User: The target is a HEPN domain-containing protein from Actinomycetes.

Target sequence: MPQWNQGRDRIDAFIARGAIEHVPASREAAEAELVRARTHLASARQLQDTDPEGAYTLAYDSARRALAAVLQNQGLRVTSRGGHVTVYEAVLAQLDPPLGSLLRPFNRMRARRNEIAYRSSETPAMTAEDVAADVPKVLALIEVAEKAIPNMPRY

Starting nanobody, numbered sequentially along the chain: QVQLQESGGGLVQPGGSLRLSCAASGFTFSDYDMSWVRQAPGEGREWVSVIEADNGNTYYVDSVKGRFTIARDNVKNTLYLLMDSLKSDDTAVYYCAKHKSVVDAVGGAYWGQGTQVTVSS

Backbone model:
């Protein structure tokens, strides 16, 4: 399988500054993370009416795991220096286009989850409807990862 | 049966312009998302642009935004890439690709034969 060239300048920069590190590549570990992501999303659906904030946290974590699984299949892992934004930017750099429209909702969800985590008196309450609106977008991210993993070689 | 035939490549100086065409046959052109993908010698693939079937939305890799324009003509079953302000880094074989949905682009696309674009001073 030929090397994946799209986004390589961005990935190499993340590695050089320590935001991403090399780890053993494992498709099996990446696929196991996707199974876990689907389980978390199912749990989020069960919680959305009784604990919308907990449900959104699970849905967001499901999305993050899906994007991290793409990187793990390539032998890459985002460090604490990189944070969750680097997981998104690394995947986006490699897959936008053609998948940018499916990937971009992640960054809005990350921002919304951060508002909840660092809430002020002005932070809008999370509702069941907010969770329900984002569940299909999280599923789309899992599907992106499922399609990408068998088609993206080790970095 | 399915055919994608790219044309319009060639040798051009930096700052120049080209229009690539992709003639499509053997499928219902208007039902498919269409992409331009490029590959330089000895390198991997880079998705340059996509135009979606359902809504006509277009997307571009950052390195070509503002310089390249993707378009489709569903009457003539033809995909286009208008390339302005060409740079040496744009040198590659450019492929037309069809895919049923955006999710399928990475693993399910059908590719044409490609047309060479060379930007050289």
């Amino acid at each position: 399988m030929p090397q994946w060239n799209q986004g390589r300048d961005r990935i190499d920069a993340f590695i050089a500054r320590g935001a991403i590190e090399h780890v053993p590549a494992s498709r099996e570990a990446a696929e196991a993370e996707l199974v876990r992501a689907r389980t978390h999303l199912a749990s989020a659906r069960q919680l959305q009416d009784t604990d919308p904030e907990g449900a959104y946290t699970l849905a967001y974590d499901s999305a993050r795991r899906a994007l991290a699984a793409v990187l793990q299949n390539q032998g890459l892992r985002v460090t604490s220096r990189g944070g969750h934004v680097t997981v998104y930017e690394a995947v986006l750099a490699q897959l936008d286009p053609p998948l940018g429209s499916l990937l971009r909702p992640f960054n809005r969800m990350r921002a919304r989850r951060n508002e909840i985590a660092y809430r002020s008196s002005e932070t809008p309450a999370m509702t069941a409807e907010d969770v329900a609106a984002d569940v299909p977008k999280v599923l789309a991210l899992i599907e992106v990862a499922e399609k990408a993993i068998p088609n993206m070689p080790r970095y | 049966q399915v055919q994608l035939q790219e044309s319009g490549g060639g040798l051009v100086q930096p700052g120049g312009s080209l229009r690539l065409s992709c003639a499509a046959s053997g499928f219902t052109f208007s039902d498919y998302d269409m992409s331009w993908v490029r590959q330089a010698p000895g390198e991997g693939r880079e998705w340059v642009s996509v135009i979606e079937a359902d809504n006509g939305n277009t997307y571009y890799v950052d390195s070509v935004k503002g310089r390249f324009t993707i378009a489709r003509d569903n009457v003539k079953n033809t995909l286009y890439l208008l390339m302005d302000s060409l740079k040496s880094d744009d040198t590659a074989v450019y492929y037309c690709a069809k895919h049923k949905s955006v999710v399928d682009a990475v693993g399910g696309a059908y590719w044409g034969q490609g047309t060479q674009v060379t930007v050289s001073s």

Advisor: All structures and binding effects here are computed predictions, not measurements.

User: Does the G107E mutant bind more tightly or more loosely than the starting design?

Advisor: More loosely, by prediction. Gly107, in the binder's CDR3 loop, only grazes target Asn151. With glutamate there, no reliable binding pose emerges, so the start remains the working design.

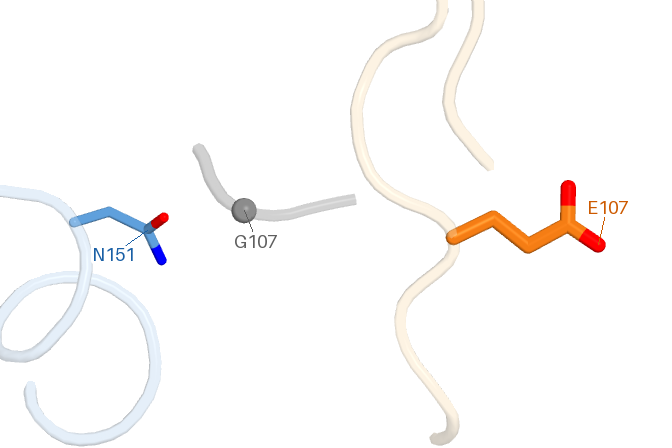
G107E overlaid on the earlier pose, with the old residue gray, the new one orange and target Asn151 blue. In every panel, a dashed line is a polar contact in that particular model; only those that persist from model to model count as bonds in the text.

User: Does V103N do anything to binding at all?

Advisor: Yes, it is predicted to weaken it. Binder Val103, in CDR3, rests against Leu102, Glu143 and Lys147 on the target's helices. The mutant cannot be placed with confidence, perhaps because a polar amide suits that patch poorly.

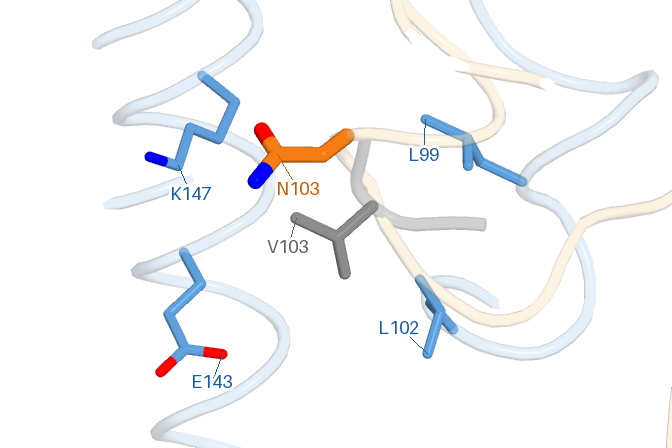
V103N with target Leu99, Leu102, Glu143 and Lys147.

User: Give a verdict on G107H: tighter, looser, or the same?

Advisor: Looser, as modelled. Glycine's faint contact with target Asn151 gives way to an uncertain pose. Histidine and glutamate both hurt, so negative charge alone is an unlikely cause.

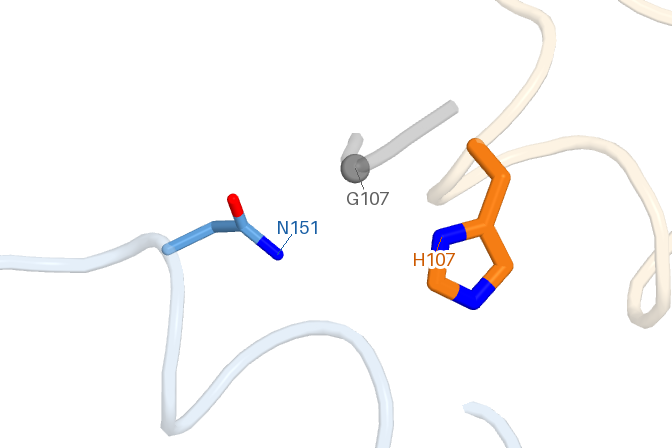
G107H overlaid on the earlier pose, beside target Asn151.

User: With V102A, V103L and A109P together, is binding tighter or looser?

Advisor: Predicted binding is tighter, and this becomes the working design. Binder Leu103 keeps valine's partners and also reaches target Val144. Binder Ala102 only brushes target Pro98, Leu99 and Leu102, where valine packed against both leucines, and position 109, also in CDR3, has no steady contact either way. Binder Val61 loses target Pro97, and binder Asp104 loses its salt bridge to target Lys147. This mutant alone cannot show which replacement helps.

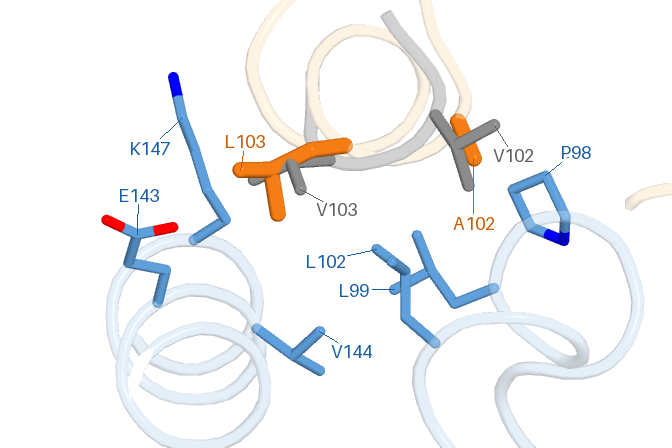
V103L and V102A with target Pro98, Leu99, Leu102, Glu143, Val144 and Lys147.

User: Does L103W affect binding?

Advisor: Yes, it greatly weakens predicted binding. Leucine fits against target Leu102, Glu143, Val144 and Lys147, whereas tryptophan yields no dependable pose. Its rings are probably too bulky for that space.

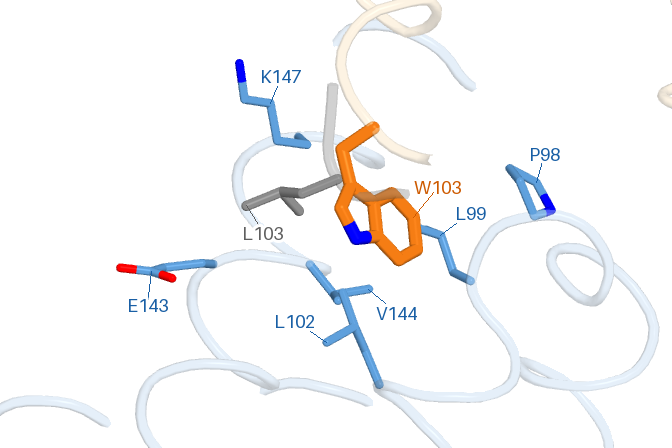
L103W overlaid on the earlier pose, near target Leu102, Glu143, Val144 and Lys147.

User: What is the verdict on L103V?

Advisor: Far looser, by prediction, with no trustworthy pose. This reversal isolates binder Leu103 as valuable, plausibly because it reaches target Val144, which the shorter valine does not pack against in the starting design.

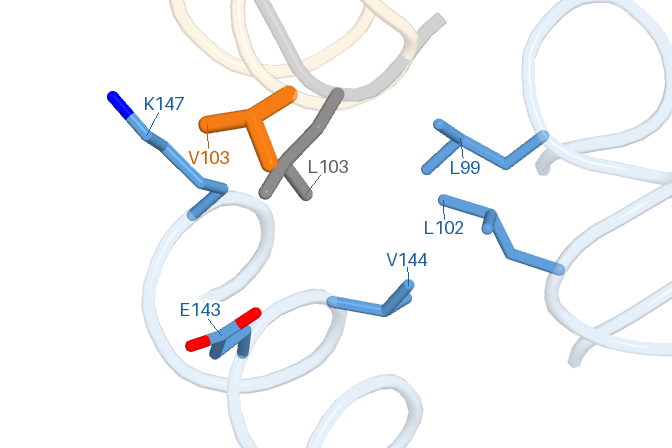
L103V overlaid on the earlier pose, near target Leu102, Glu143, Val144 and Lys147.

User: Does L103D bind more tightly or more loosely than the working design?

Advisor: Much more loosely, as computed, and its placement is unclear. Aspartate would put a negative charge near target Glu143 while giving up leucine's nonpolar packing.

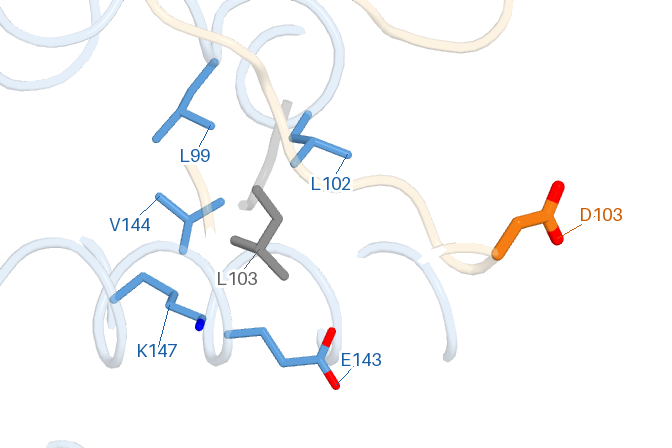
L103D overlaid on the earlier pose, near target Leu102, Glu143, Val144 and Lys147.

User: Does G107M change anything?

Advisor: Yes, predicted binding drops sharply. In the working design, Gly107 lightly touches target Lys147 and Asn151; methionine leaves the pose unresolved. Three unlike side chains all hurt, suggesting a need for glycine's small size or backbone freedom.

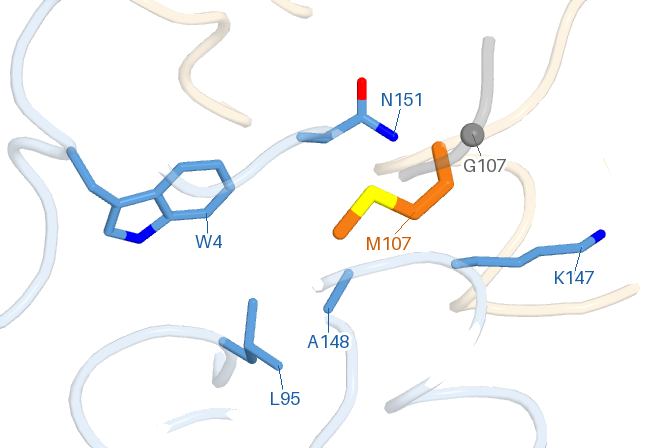
G107M with target Trp4, Leu95, Lys147, Ala148 and Asn151.

User: And L103Q: tighter, looser, or the same?

Advisor: Far looser in the prediction, with no convincing pose. Glutamine is close to leucine in size, so its polarity is the likely problem beside target Leu102 and Val144.

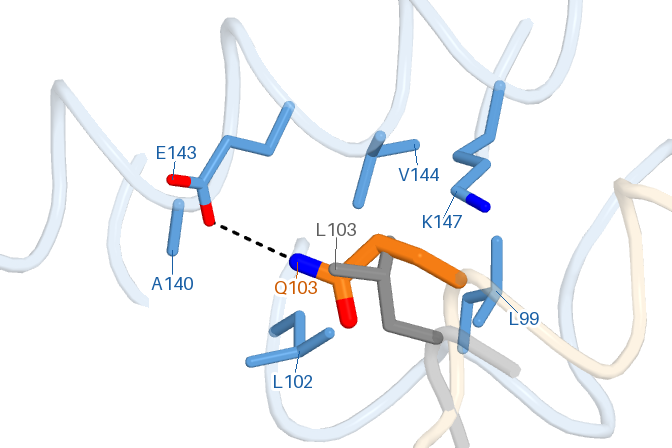
L103Q with target Leu102, Glu143, Val144 and Lys147.

User: Does V106I hold the target more tightly or more loosely?

Advisor: More tightly, as modelled, so it joins the working design. Binder Val106, in CDR3, lies against target Leu99 and Lys147. Isoleucine keeps both and adds target Pro98 and Asn151, its extra carbon apparently filling space between these loop residues.

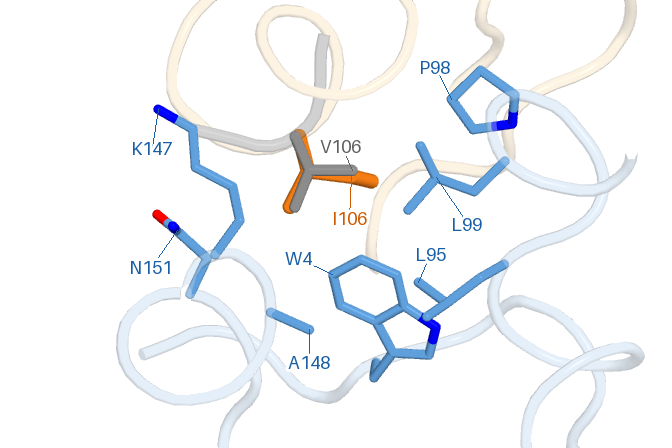
V106I with target Trp4, Pro98, Leu99, Lys147 and Asn151.

User: Does A102V do anything to binding?

Advisor: Yes, it is expected to weaken it, so alanine stays. Valine packs against target Leu99 and Leu102, which alanine only skims. Binder Val50 also regains target Pro98, and binder Asp104 its salt bridge to target Lys147. These added contacts do not explain the decline.

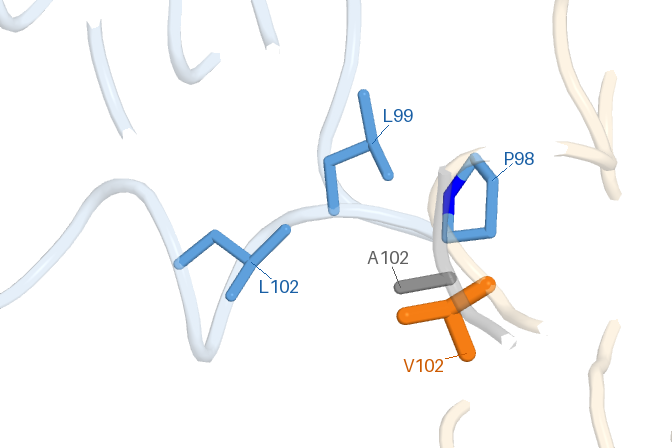
A102V with target Pro98, Leu99 and Leu102.

User: Your verdict on E52D?

Advisor: About the same, by prediction. Binder Glu52, in CDR2, just reaches target Ser101, and the shorter aspartate has no lasting contact, while binder Val50 gains packing against target Pro98. The working design keeps Glu52.

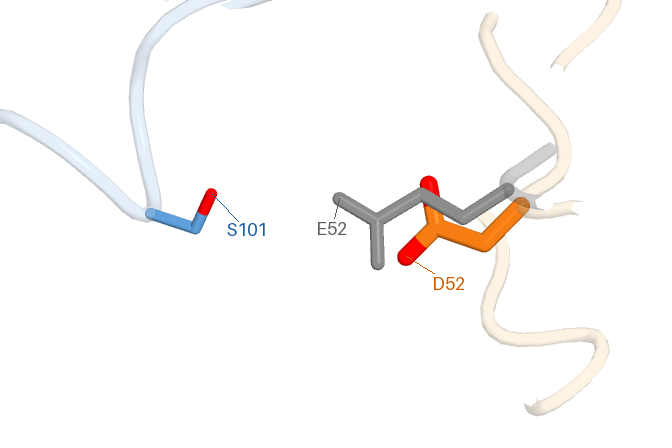
E52D with target Ser101.

User: Is the A102S mutant a tighter or a looser binder?

Advisor: A much looser one, as computed. Alanine's light contacts with target Pro98, Leu99 and Leu102 give way to an unreliable pose. A hydroxyl may be costly among these nonpolar neighbors; since valine also trails alanine, the position seems to favor something both small and nonpolar.

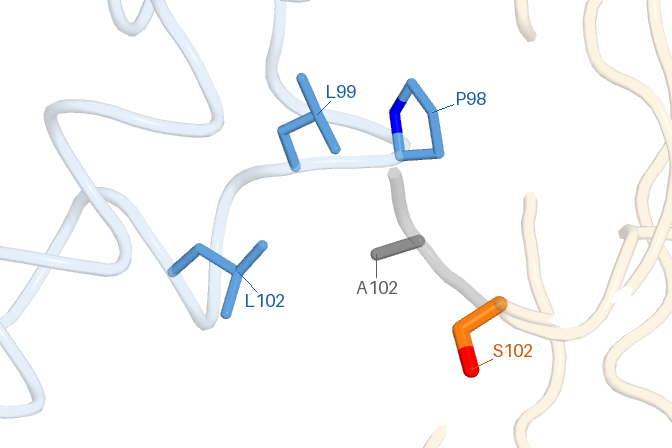
A102S overlaid on the earlier pose, near target Pro98, Leu99 and Leu102.

User: Do V50T, A105T and I106L together affect binding?

Advisor: Yes, they severely weaken predicted binding and leave the pose in doubt. In the working design, Val50 in CDR2 grazes target Pro97 and Pro98, Ala105 in CDR3 sits on that same Pro98, and Ile106 meets target Pro98, Leu99, Lys147 and Asn151. Added polarity or altered shape around the prolines could be responsible, but no single replacement can be blamed.

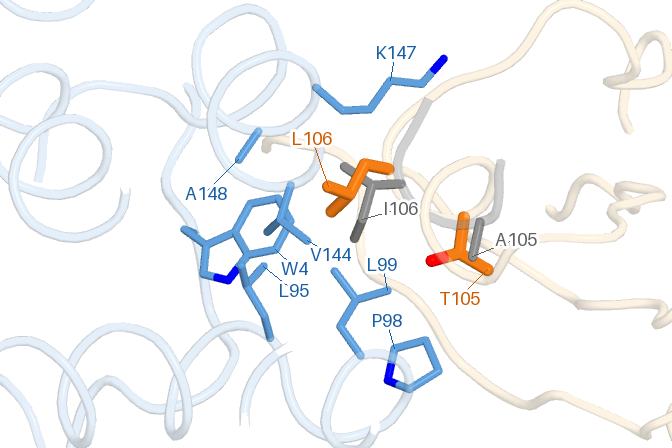
I106L and A105T with target Trp4, Pro98, Leu99 and Lys147.

User: Give a verdict on Y59L.

Advisor: Far looser, as modelled, with no clear pose. Binder Tyr59, in CDR2, makes only glancing contact with target Pro97, Ser101 and Arg104. Its ring or hydroxyl may matter, though such light contacts hardly explain so large a loss.

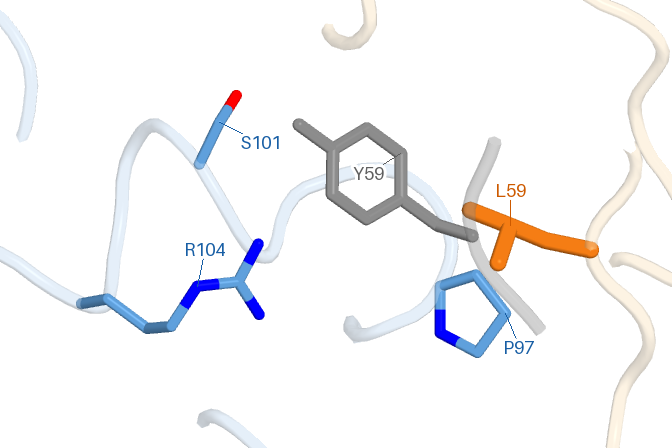
Y59L with target Pro97, Ser101 and Arg104.

User: Does a mutant with V50I, D104L and I106L bind more tightly or more loosely?

Advisor: Much more loosely, by prediction, and it cannot be placed reliably. It enlarges binder Val50 beside target Pro97 and Pro98, removes binder Asp104's charge near target Lys147, and reshapes the well-packed binder Ile106. Both mutants containing I106L fare badly, but neither isolates it.

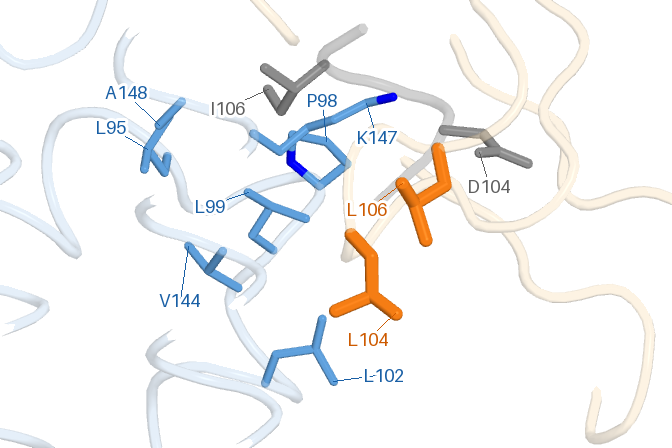
I106L and D104L overlaid on the earlier pose, near target Pro98, Leu99, Leu102 and Lys147.

User: Does P109A do anything at all?

Advisor: Yes, it strengthens predicted binding and enters the working design. Neither residue steadily touches the target, and binder Ile106 loses its packing against target Lys147, so contacts do not account for the gain. Alanine may let CDR3 adopt a shape that proline restricts.

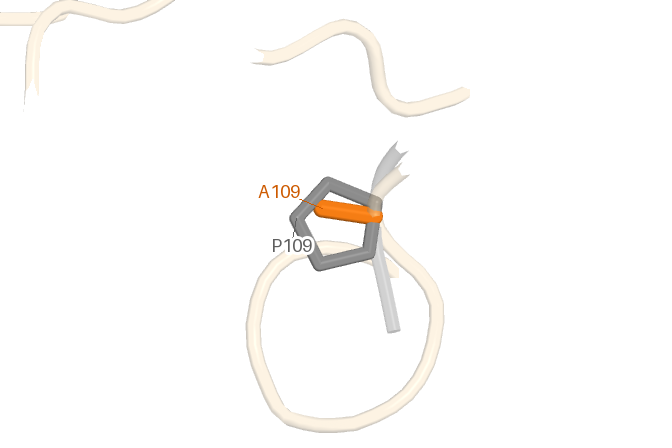
P109A, with no target residue close enough to be drawn.

User: Which design comes out best overall?

Advisor: The one carrying V102A, V103L and V106I, predicted to bind far better than the start: QVQLQESGGGLVQPGGSLRLSCAASGFTFSDYDMSWVRQAPGEGREWVSVIEADNGNTYYVDSVKGRFTIARDNVKNTLYLLMDSLKSDDTAVYYCAKHKSALDAIGGAYWGQGTQVTVSS

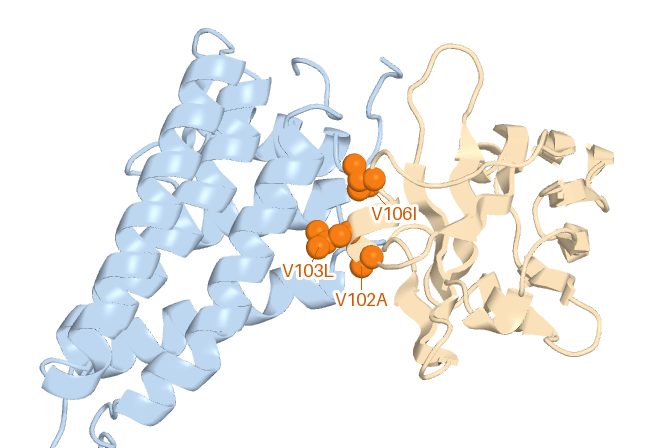
The final complex, with the target pale blue, the binder pale orange and side chains that differ from the start as orange spheres.

User: What does this target want from a binder?

Advisor: The predictions favor closely fitted nonpolar side chains in CDR3. Binder Leu103 lies against target Leu102, Glu143 and Val144; binder Ile106 against target Trp4, Pro98, Leu99 and Asn151; and binder Ala105 against target Pro98. In CDR2, Tyr59 packs against target Arg104 and is strongly preferred to leucine.

The framework contributes contacts too, though no replacement tests them. Binder Glu43 hydrogen-bonds to target Asn5, binder Glu46 touches target Gln6, and binder Trp47 makes a backbone hydrogen bond with that glutamine while covering target Pro97 and Pro98.

Elsewhere in the binder, the predictions favor staying small, with alanine at 102 and 109 and glycine at 107. They disfavor polar, charged, shorter or much bulkier side chains at 103, serine or valine at 102, and proline at 109. Extra contacts, even a salt bridge to target Lys147, do not guarantee better predicted binding.